# Mutating a nanobody against a MerR-family regulator

The surface covered by this nanobody consisted of helical segments and a loop near the target's N-terminus, with charged side chains lying beside hydrophobic ones. The target was a MerR-family DNA-binding transcriptional regulator from Actinomycetes, or possibly one domain of it.

Target sequence: MRSMPDATDADGLTVGQVSTRLGVTVRALHHWDEVGLARPTLRTAAGYRLYTAGDLERLHRIVVYRELGLGLDRIRELLDDATADVPGALRAQRAQIAERIDRLRRLGAGLDRMIDAHERGLLLTAEQ

Starting nanobody: EVQLVESGGGLVQAGGSLRLSCVASGITIGIELMAWYRQPPGNERDWVATIGFLNATYADSVKGRFTVSRDNAKNTLYLQMNSLEPEDTATYYCWDLLHRIWGQGTLVTVSS

This is the structural model for those sequences.
């Protein structure tokens, strides 16, 4: 059971610590702050960003959706709109991935045909 | 209900290996960012590793020695710990950032 406090310090995590722990660039974290997608709740006395446990929870969701290939505007909708159809959005993304897989398979098959044609052509031209 | 249960801790000599397990219920670990933390005796909790769908990240102190992995069929997160050192002695916890849930922890003791 949950008998321990959150993993983050009460003082929060710096942008560098978050970047390292979540595998996202500092530039991405700054951009998400700038566009209002994920803002650090705290600042150091020197003005550096500090991310609280609640900020990390939001960042966790952003990273998951981003790994799935969702764009930032879509991620914002899923996080901020209480009426958002999350399963529907995930199914749509799955369908998009399936279409990309089919396209890549067709390209692979096309390459196979071109290779075969050239090998047949090389055999014909090597009638020497 | 979301629940995390760690196991696999124990006493091991320096240079040895251990594999920790974290069994999750109420969530699908393939969708969630999961992490391993450790708390050395009398010290603050330290981050060890994080795993997502495609990527894993590690604290510098464990890089190259520890590997995090998952088995989605068993809904289990693993931490393989190799080349263990006395400084690795700690209670190890798995953590689900989204649900803010810790397991009970499993104690690892590395003797010199």
């Amino acid at each position: 059971m949950r008998s321990m406090p959150d993993a983050t310090d009460a003082d929060g995590l710096t942008v560098g610590q978050v970047s390292t722990r979540l595998g996202v660039t500092v530039r991405a974290l700054h951009h998400w702050d700038e566009v209002g997608l994920a803002r650090p709740t705290l600042r150091t006395a020197a003005g550096y960003r500090l991310y609280t446990a609640g900020d990390l929870e939001r960042l966790h969701r952003i990273v998951v959706y981003r790994e799935l290939g969702l764009g930032l505007d879509r991620i914002r909708e899923l996080l901020d709109d209480a009426t958002a159809d999350v399963p529907g959005a995930l199914r749509a993304q799955r369908a998009q991935i399936a279409e990309r897989i089919d396209r890549l398979r067709r390209l692979g098959a096309g390459l196979d045909r071109m290779i075969d044609a050239h090998e047949r052509g090389l055999l014909l031209t090597a009638e020497q | 209900e979301v629940q995390l249960v760690e196991s696999g801790g124990g006493l091991v000599q320096a240079g040895g290996s251990l594999r920790l397990s974290c069994v999750a219920s109420g969530i699908t670990i393939g969708i969630e960012l999961m992490a391993w933390y450790r708390q050395p005796p009398g010290n603050e909790r330290d981050w060890v590793a994080t795993i997502g769908f495609l990527n894993a990240t590690y604290a510098d102190s464990v890089k190259g020695r520890f590997t995090v992995s998952r088995d989605n069929a068993k809904n289990t997160l693993y931490l393989q710990m190799n080349s263990l050192e006395p400084e690795d002695t700690a209670t190890y916890y798995c953590w689900d950032l989204l649900h803010r849930i810790w397991g009970q922890g499993t104690l690892v003791t590395v003797s010199s």

All structures and binding effects were computed rather than measured, and they may be mistaken. Residues are numbered sequentially along each chain, not by an antibody scheme. Each step made one mutation in the incumbent, the best binder so far, and only predicted improvements were carried forward.

## Step 1: Phe53→Arg

Phe53, in the binder's CDR2, lay against target Glu67 and Leu68, and its backbone hydrogen-bonded to that glutamate. Arginine was predicted to impair binding severely, and the variant could not be placed reliably on the target. Although a positive charge might seem to suit the glutamate, the site apparently depended more on a broad hydrophobic ring.

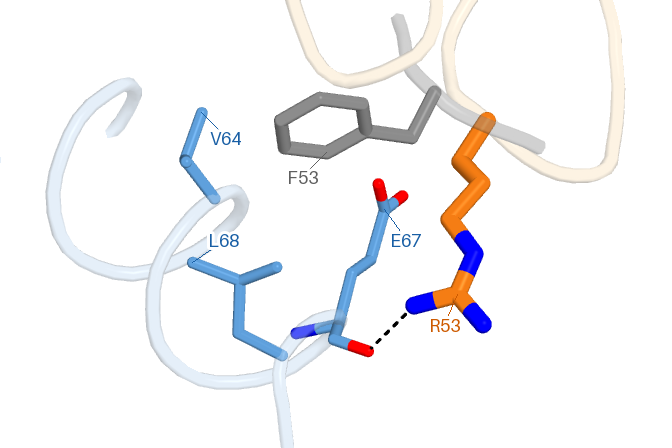
Phe53→Arg beside target Val64, Glu67 and Leu68, with the old side chain gray, the new one orange and target residues blue. These views use one predicted model apiece and draw its polar contacts as dashes; a bond that most other predictions lack is treated as absent in the text.

## Step 2: Ile31→Tyr

Ile31, in CDR1, only grazed target Val64. In the model, tyrosine left the binder about as good at binding as before, and it was not kept. The ring made the same marginal contact, suggesting that its extra bulk found nothing more to grip.

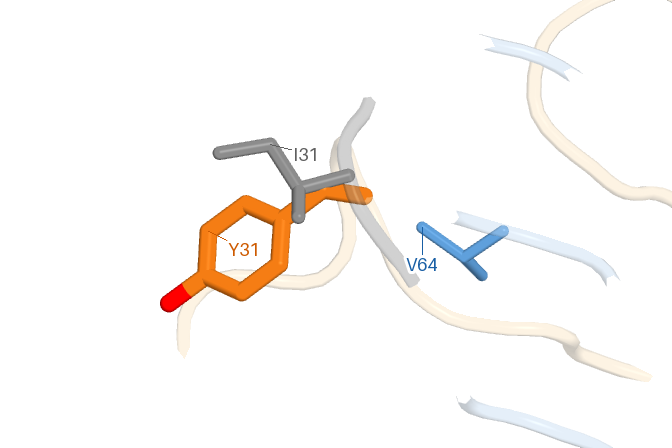
Ile31→Tyr beside target Val64.

## Step 3: Arg100→Tyr

Arg100, in CDR3, formed a salt bridge with target Glu57. Tyrosine was modeled in its place and appeared to weaken binding. It hydrogen-bonded to the backbone of target Ala53, which probably did not repay the loss of the charge pair.

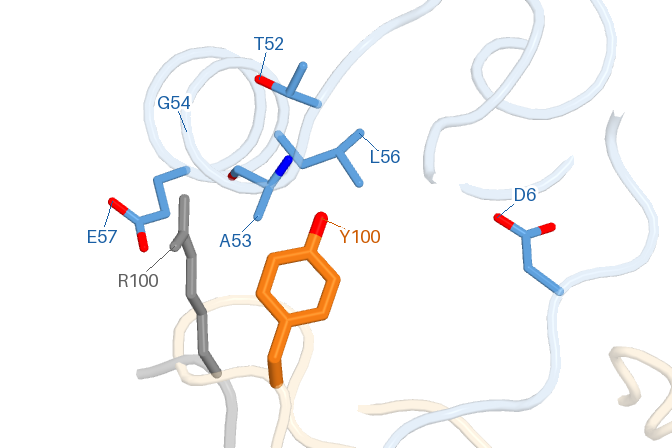
Arg100→Tyr among target Asp6, Ala53, Leu56 and Glu57.

## Step 4: Asn55→Lys

Asn55, in CDR2, hydrogen-bonded to target Glu67. With lysine, predicted binding moved in no clear direction, so asparagine stayed. The lysine rested against target Gly23 and hydrogen-bonded to its backbone, perhaps trading one interaction for another of similar worth.

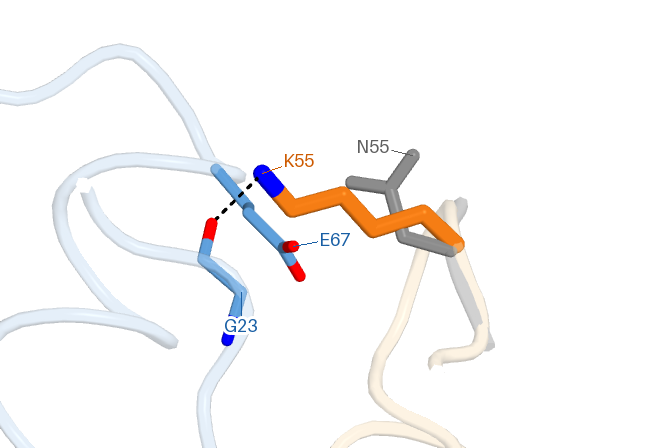
Asn55→Lys with target Gly23 and Glu67.

## Step 5: Thr50→Asp

Thr50, in CDR2, hydrogen-bonded to the backbone of target Arg21. Aspartate was predicted to impair binding, and its complex was too uncertain to interpret. A hydroxyl can donate a hydrogen bond to a backbone carbonyl, whereas a carboxylate cannot and is costly to bury, which may explain the loss.

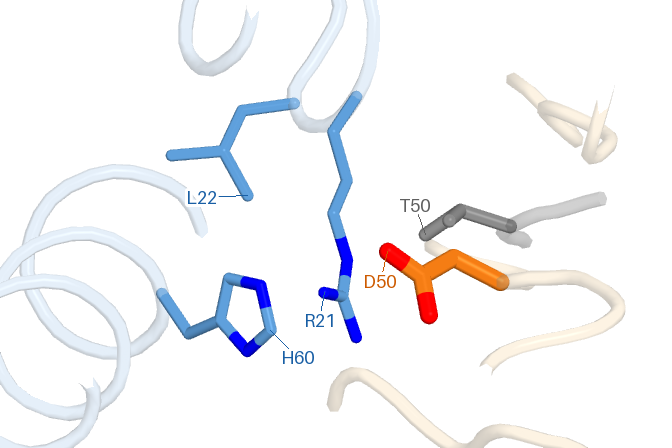
Thr50→Asp near target Arg21, Leu22 and His60.

## Step 6: Ile31→Thr

The binder's Ile31, with its glancing contact to target Val64, was next replaced by threonine. In the model, this left the nanobody better at binding, and the variant became the incumbent.

Thr31 itself had no consistent target contact. However, binder Phe53 gained packing against target Val64, and the backbone of binder Leu54 gained a hydrogen bond to target Glu67. A smaller residue in CDR1 may have allowed CDR2 to settle closer to the helix.

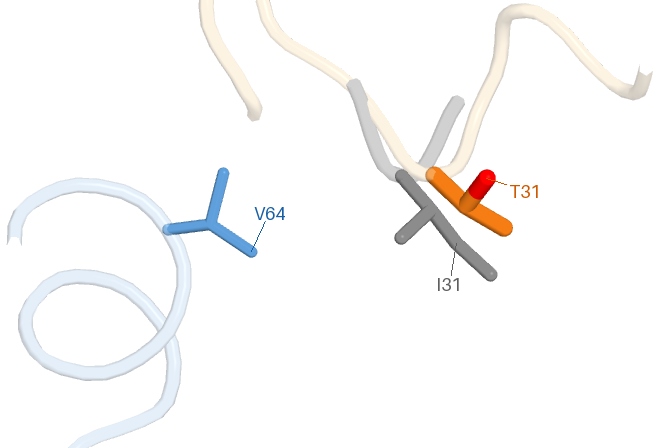
Ile31→Thr beside target Val64.

## Step 7: Thr31→Phe

The binder's new Thr31 had no steady partner on the target. Phenylalanine was modeled there and appeared to impair binding. Its ring brushed target Val64, while binder Phe53 lost its packing on that residue. Isoleucine, tyrosine and phenylalanine thus suggested a common explanation: bulk at this position obstructed a more useful contact.

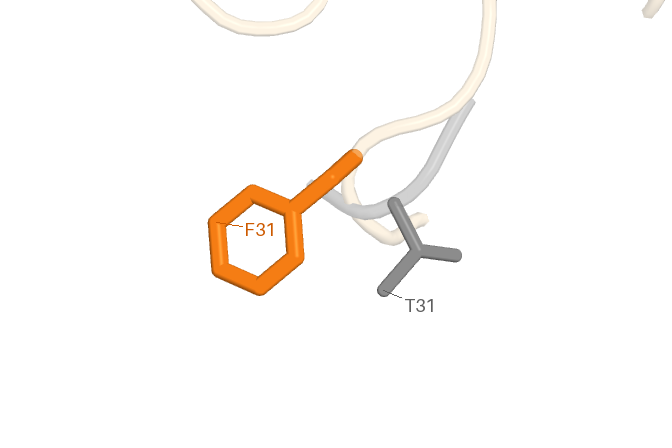
Thr31→Phe, with no target residue close enough to be drawn.

## Step 8: Tyr58→Asp

Tyr58, in CDR2, made no sustained contact with the target. The predicted direction of binding with aspartate was downward. The new residue also lacked a partner, while binder Trp102 shifted its packing from target Pro5 to Ala7. These contacts did not clearly explain the decline.

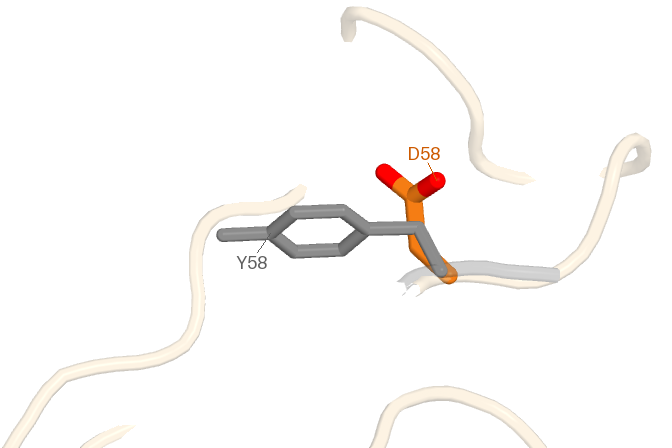
Tyr58→Asp, with no target residue near enough to be shown.

## Step 9: Leu54→Gly

Leu54, in CDR2, hydrogen-bonded through its backbone to target Glu67. Glycine was predicted to damage binding badly, and no dependable arrangement of the complex emerged. Glycine retains the backbone groups needed for that bond, but its flexibility may have loosened the loop that presented them.

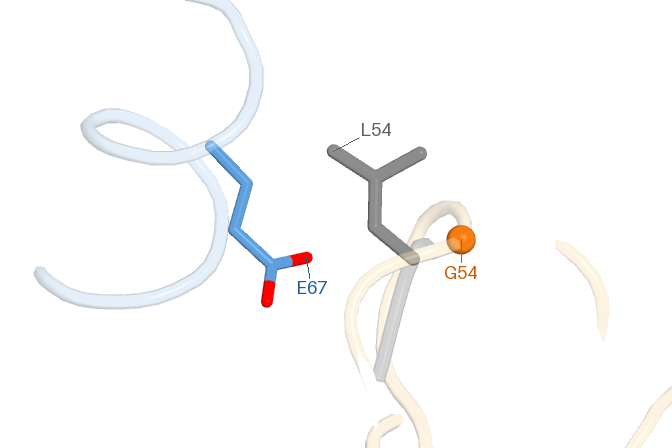
Leu54→Gly beside target Glu67.

## Step 10: Phe53→Trp

Binder Phe53 now lay against target Val64, Glu67 and Leu68, with its backbone still bonded to the glutamate. In the model, tryptophan made the nanobody a better binder, and it joined Thr31 in the incumbent.

Trp53 covered the same residues, but the backbone hydrogen bonds from binder positions 53 and 54 disappeared. Binder Arg45 and Trp102 also lost their packing on target Pro5. The larger ring may have fitted the patch well enough to outweigh these losses, consistent with the poor showing of arginine there.

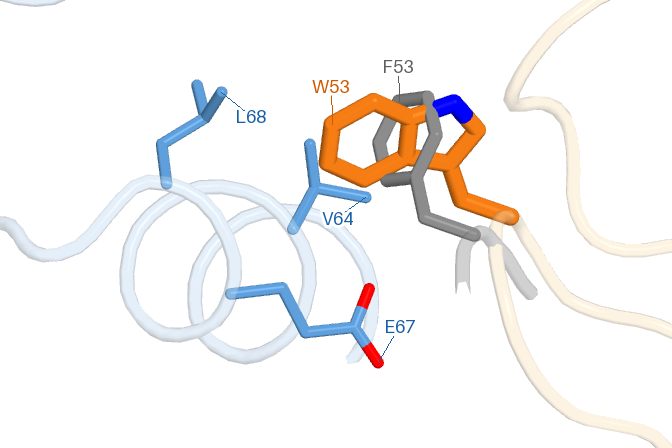
Phe53→Trp against target Val64, Glu67 and Leu68.

## Step 11: Thr50→Leu

In this incumbent, binder Thr50 only skimmed target Arg21. Leucine was modeled in its place and appeared to weaken binding greatly, leaving no trustworthy bound structure. Together with the aspartate result, this suggested a confined site suited to a small, uncharged residue.

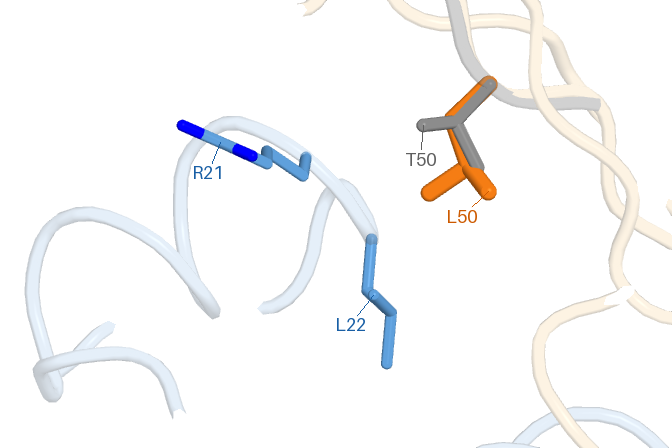
Thr50→Leu laid onto the earlier design's pose, near target Arg21 and Leu22.

## Step 12: Thr57→Ile

Thr57, in CDR2, rested on target Arg21 and hydrogen-bonded to its backbone. With isoleucine, predicted binding moved sharply downward, and the binder's placement became uncertain. Isoleucine shares threonine's branched shape but is larger and lacks the hydroxyl, so crowding or the missing hydrogen bond was a likely cause.

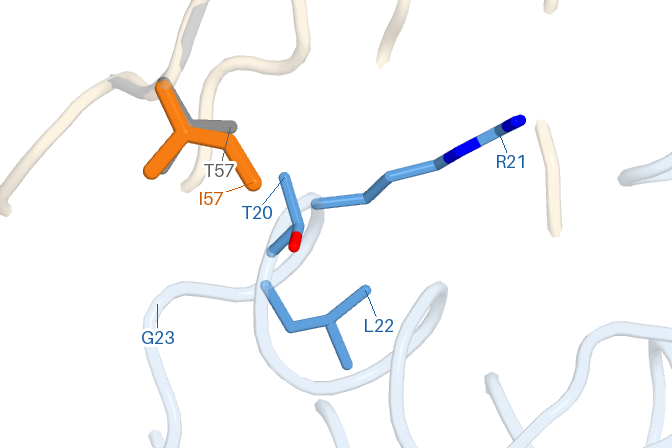
Thr57→Ile laid onto the earlier design's pose, beside target Thr20 through Gly23.

## Step 13: Arg100→Lys

Binder Arg100 at this point lay against target Ala53. Lysine was predicted to impair binding. It kept the positive charge but made only faint contact with target Ala53 and Glu57. Since tyrosine had also fallen short, arginine's reach and flat, charged guanidinium group may both have mattered.

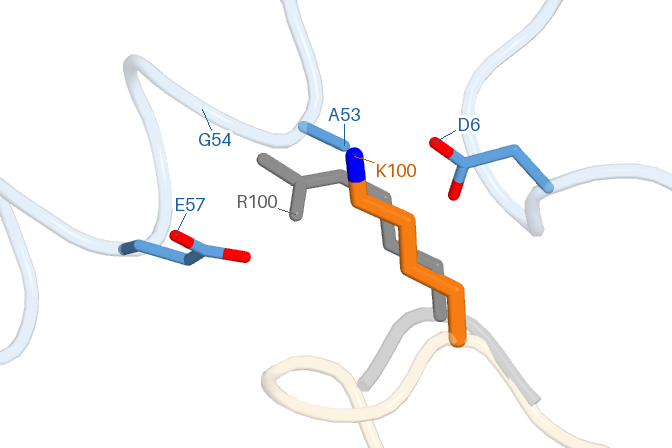
Arg100→Lys among target Asp6, Ala53, Gly54 and Glu57.

## Step 14: Leu33→Asp

Leu33, in CDR1, nestled against target Leu22 and His60, and its backbone hydrogen-bonded to the histidine. In the model, aspartate left the nanobody far worse at binding, with no well-defined position on the target. A short, charged side chain presumably sacrificed hydrophobic packing while resisting burial.

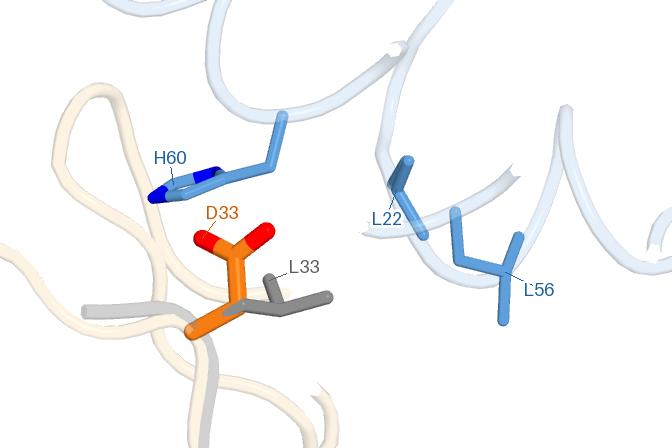
Leu33→Asp laid onto the earlier design's pose, near target Leu22, Leu56 and His60.

## Step 15: Thr57→Leu

Binder Thr57 still touched target Arg21 and bonded to its backbone. Leucine was modeled there and appeared to impair binding severely, yielding no reliable complex. Two differently branched hydrophobic residues had now fared alike, strengthening the inference that threonine's hydroxyl or small size was needed.

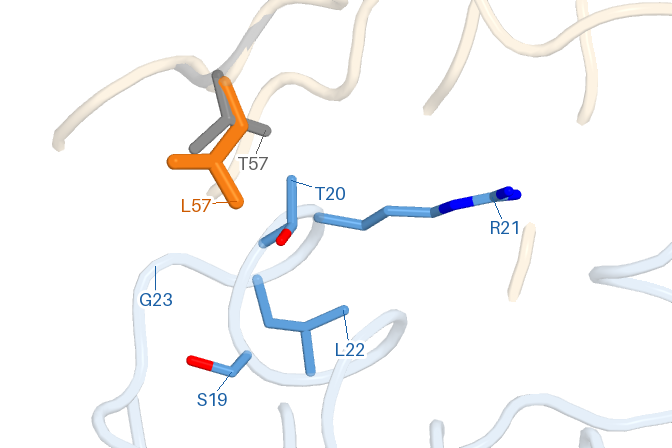
Thr57→Leu laid onto the earlier design's pose, beside target Ser19 through Gly23.

## Step 16: Trp95→Lys

Trp95, in CDR3, made only slight contact with target Asp9. The predicted direction of binding with lysine was downward. Lys95 packed against target Asp6 and formed a salt bridge with it, but binder Leu97 lost its hold on target Ala53, Leu56 and Glu57. The tryptophan may have supported the shape of CDR3, a role worth more than the new charge pair.

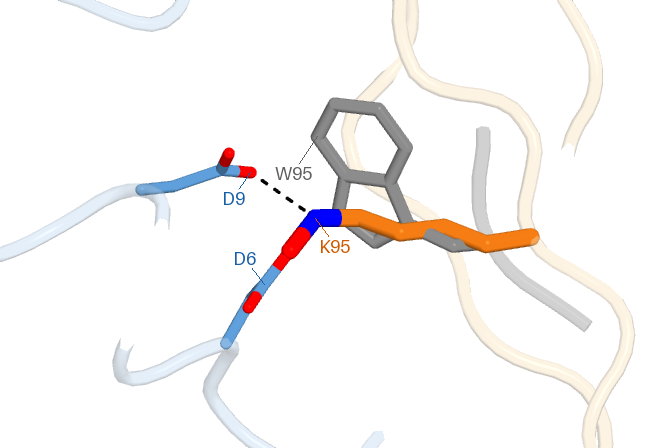
Trp95→Lys with target Asp6 and Asp9.

## Step 17: Leu98→Lys

Leu98, in CDR3, leaned on target Glu57. Lysine was predicted to improve binding, and this variant became the incumbent. Lys98 packed against the same glutamate without a defined salt bridge. Its hydrocarbon stem plausibly preserved the contact, while its positive tip suited the acidic surroundings.

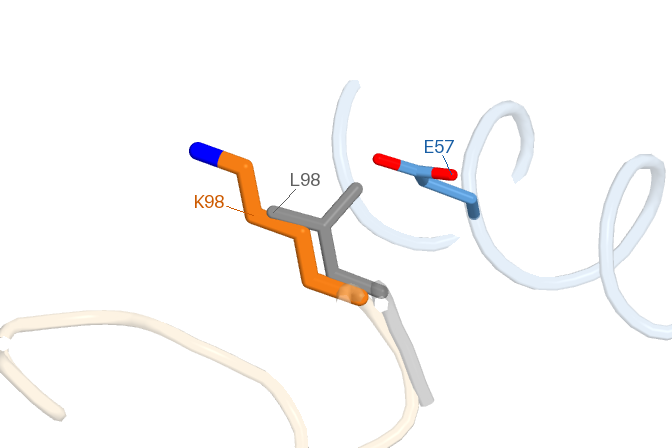
Leu98→Lys beside target Glu57.

## Step 18: Thr50→Leu alongside Lys98

With Lys98 in the binder, its Thr50 packed against target Arg21. In the model, leucine left the nanobody much worse at binding, again without a credible bound arrangement. The change in CDR3 had apparently done nothing to relax the constraint in CDR2.

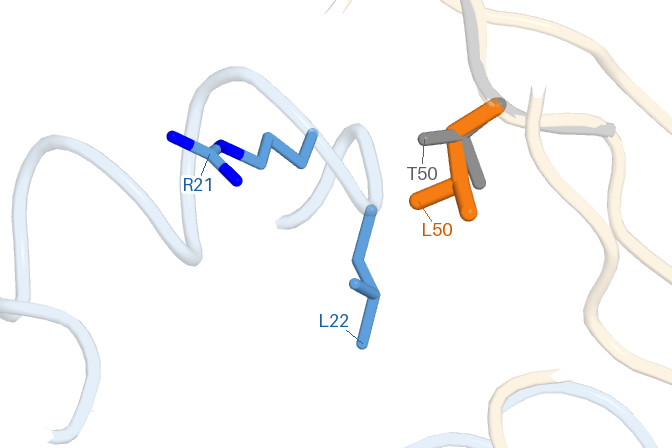
Thr50→Leu laid onto the earlier design's pose, with target Arg21 and Leu22.

## The resulting design

The best design carried Ile31→Thr, Phe53→Trp and Leu98→Lys. It was predicted to bind far better than the starting nanobody, and its interface was modeled with moderate confidence.

Final nanobody: EVQLVESGGGLVQAGGSLRLSCVASGITIGTELMAWYRQPPGNERDWVATIGWLNATYADSVKGRFTVSRDNAKNTLYLQMNSLEPEDTATYYCWDLKHRIWGQGTLVTVSS

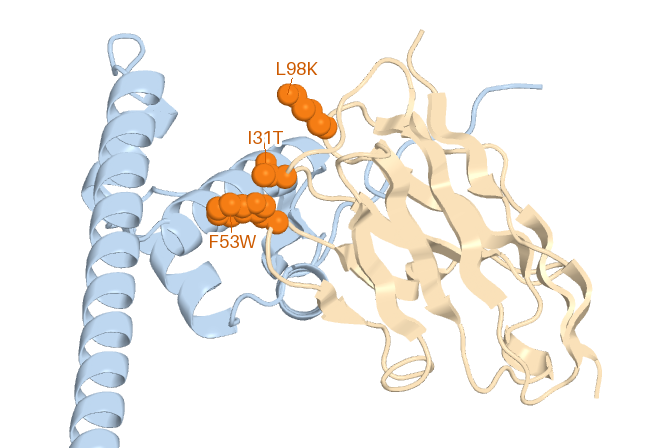
The whole final complex, with the target pale blue, the binder pale orange and the side chains that differ from the start as orange spheres.

## What this target wants from a binder

Along the target helix bearing His60, Val64, Glu67 and Leu68, the predictions favored hydrophobic packing. A large aromatic residue suited binder position 53, with tryptophan the best tried. Leucine was preferred to glycine at binder position 54, and to aspartate at position 33, which faced target Leu22 and His60. Binder position 31 favored a small residue, and in the final model its threonine hydrogen-bonded through the backbone to target His60.

Around target Arg21, the predictions favored small, neutral, hydroxyl-bearing threonines at binder positions 50 and 57. The binder's framework residues Tyr37 and Trp47 also met this arginine, while its Arg45 and Trp102 covered target Met4, although none of these was mutated.

Near the target's acidic residues, positive charge was favored at particular sites. In the final model, binder Arg100 formed salt bridges with target Asp6 and Glu57, and binder Lys98 lay against the latter. Beside them, binder Leu97 packed on target Ala53, Leu56 and Glu57.

The predictions argued against larger hydrophobic residues at binder positions 31, 50 and 57, aspartate at 33 or 50, arginine at 53, and tyrosine or lysine at 100. They also favored keeping the binder's Tyr58 and Trp95, whose charged replacements were costly even though neither ring had much contact with the target.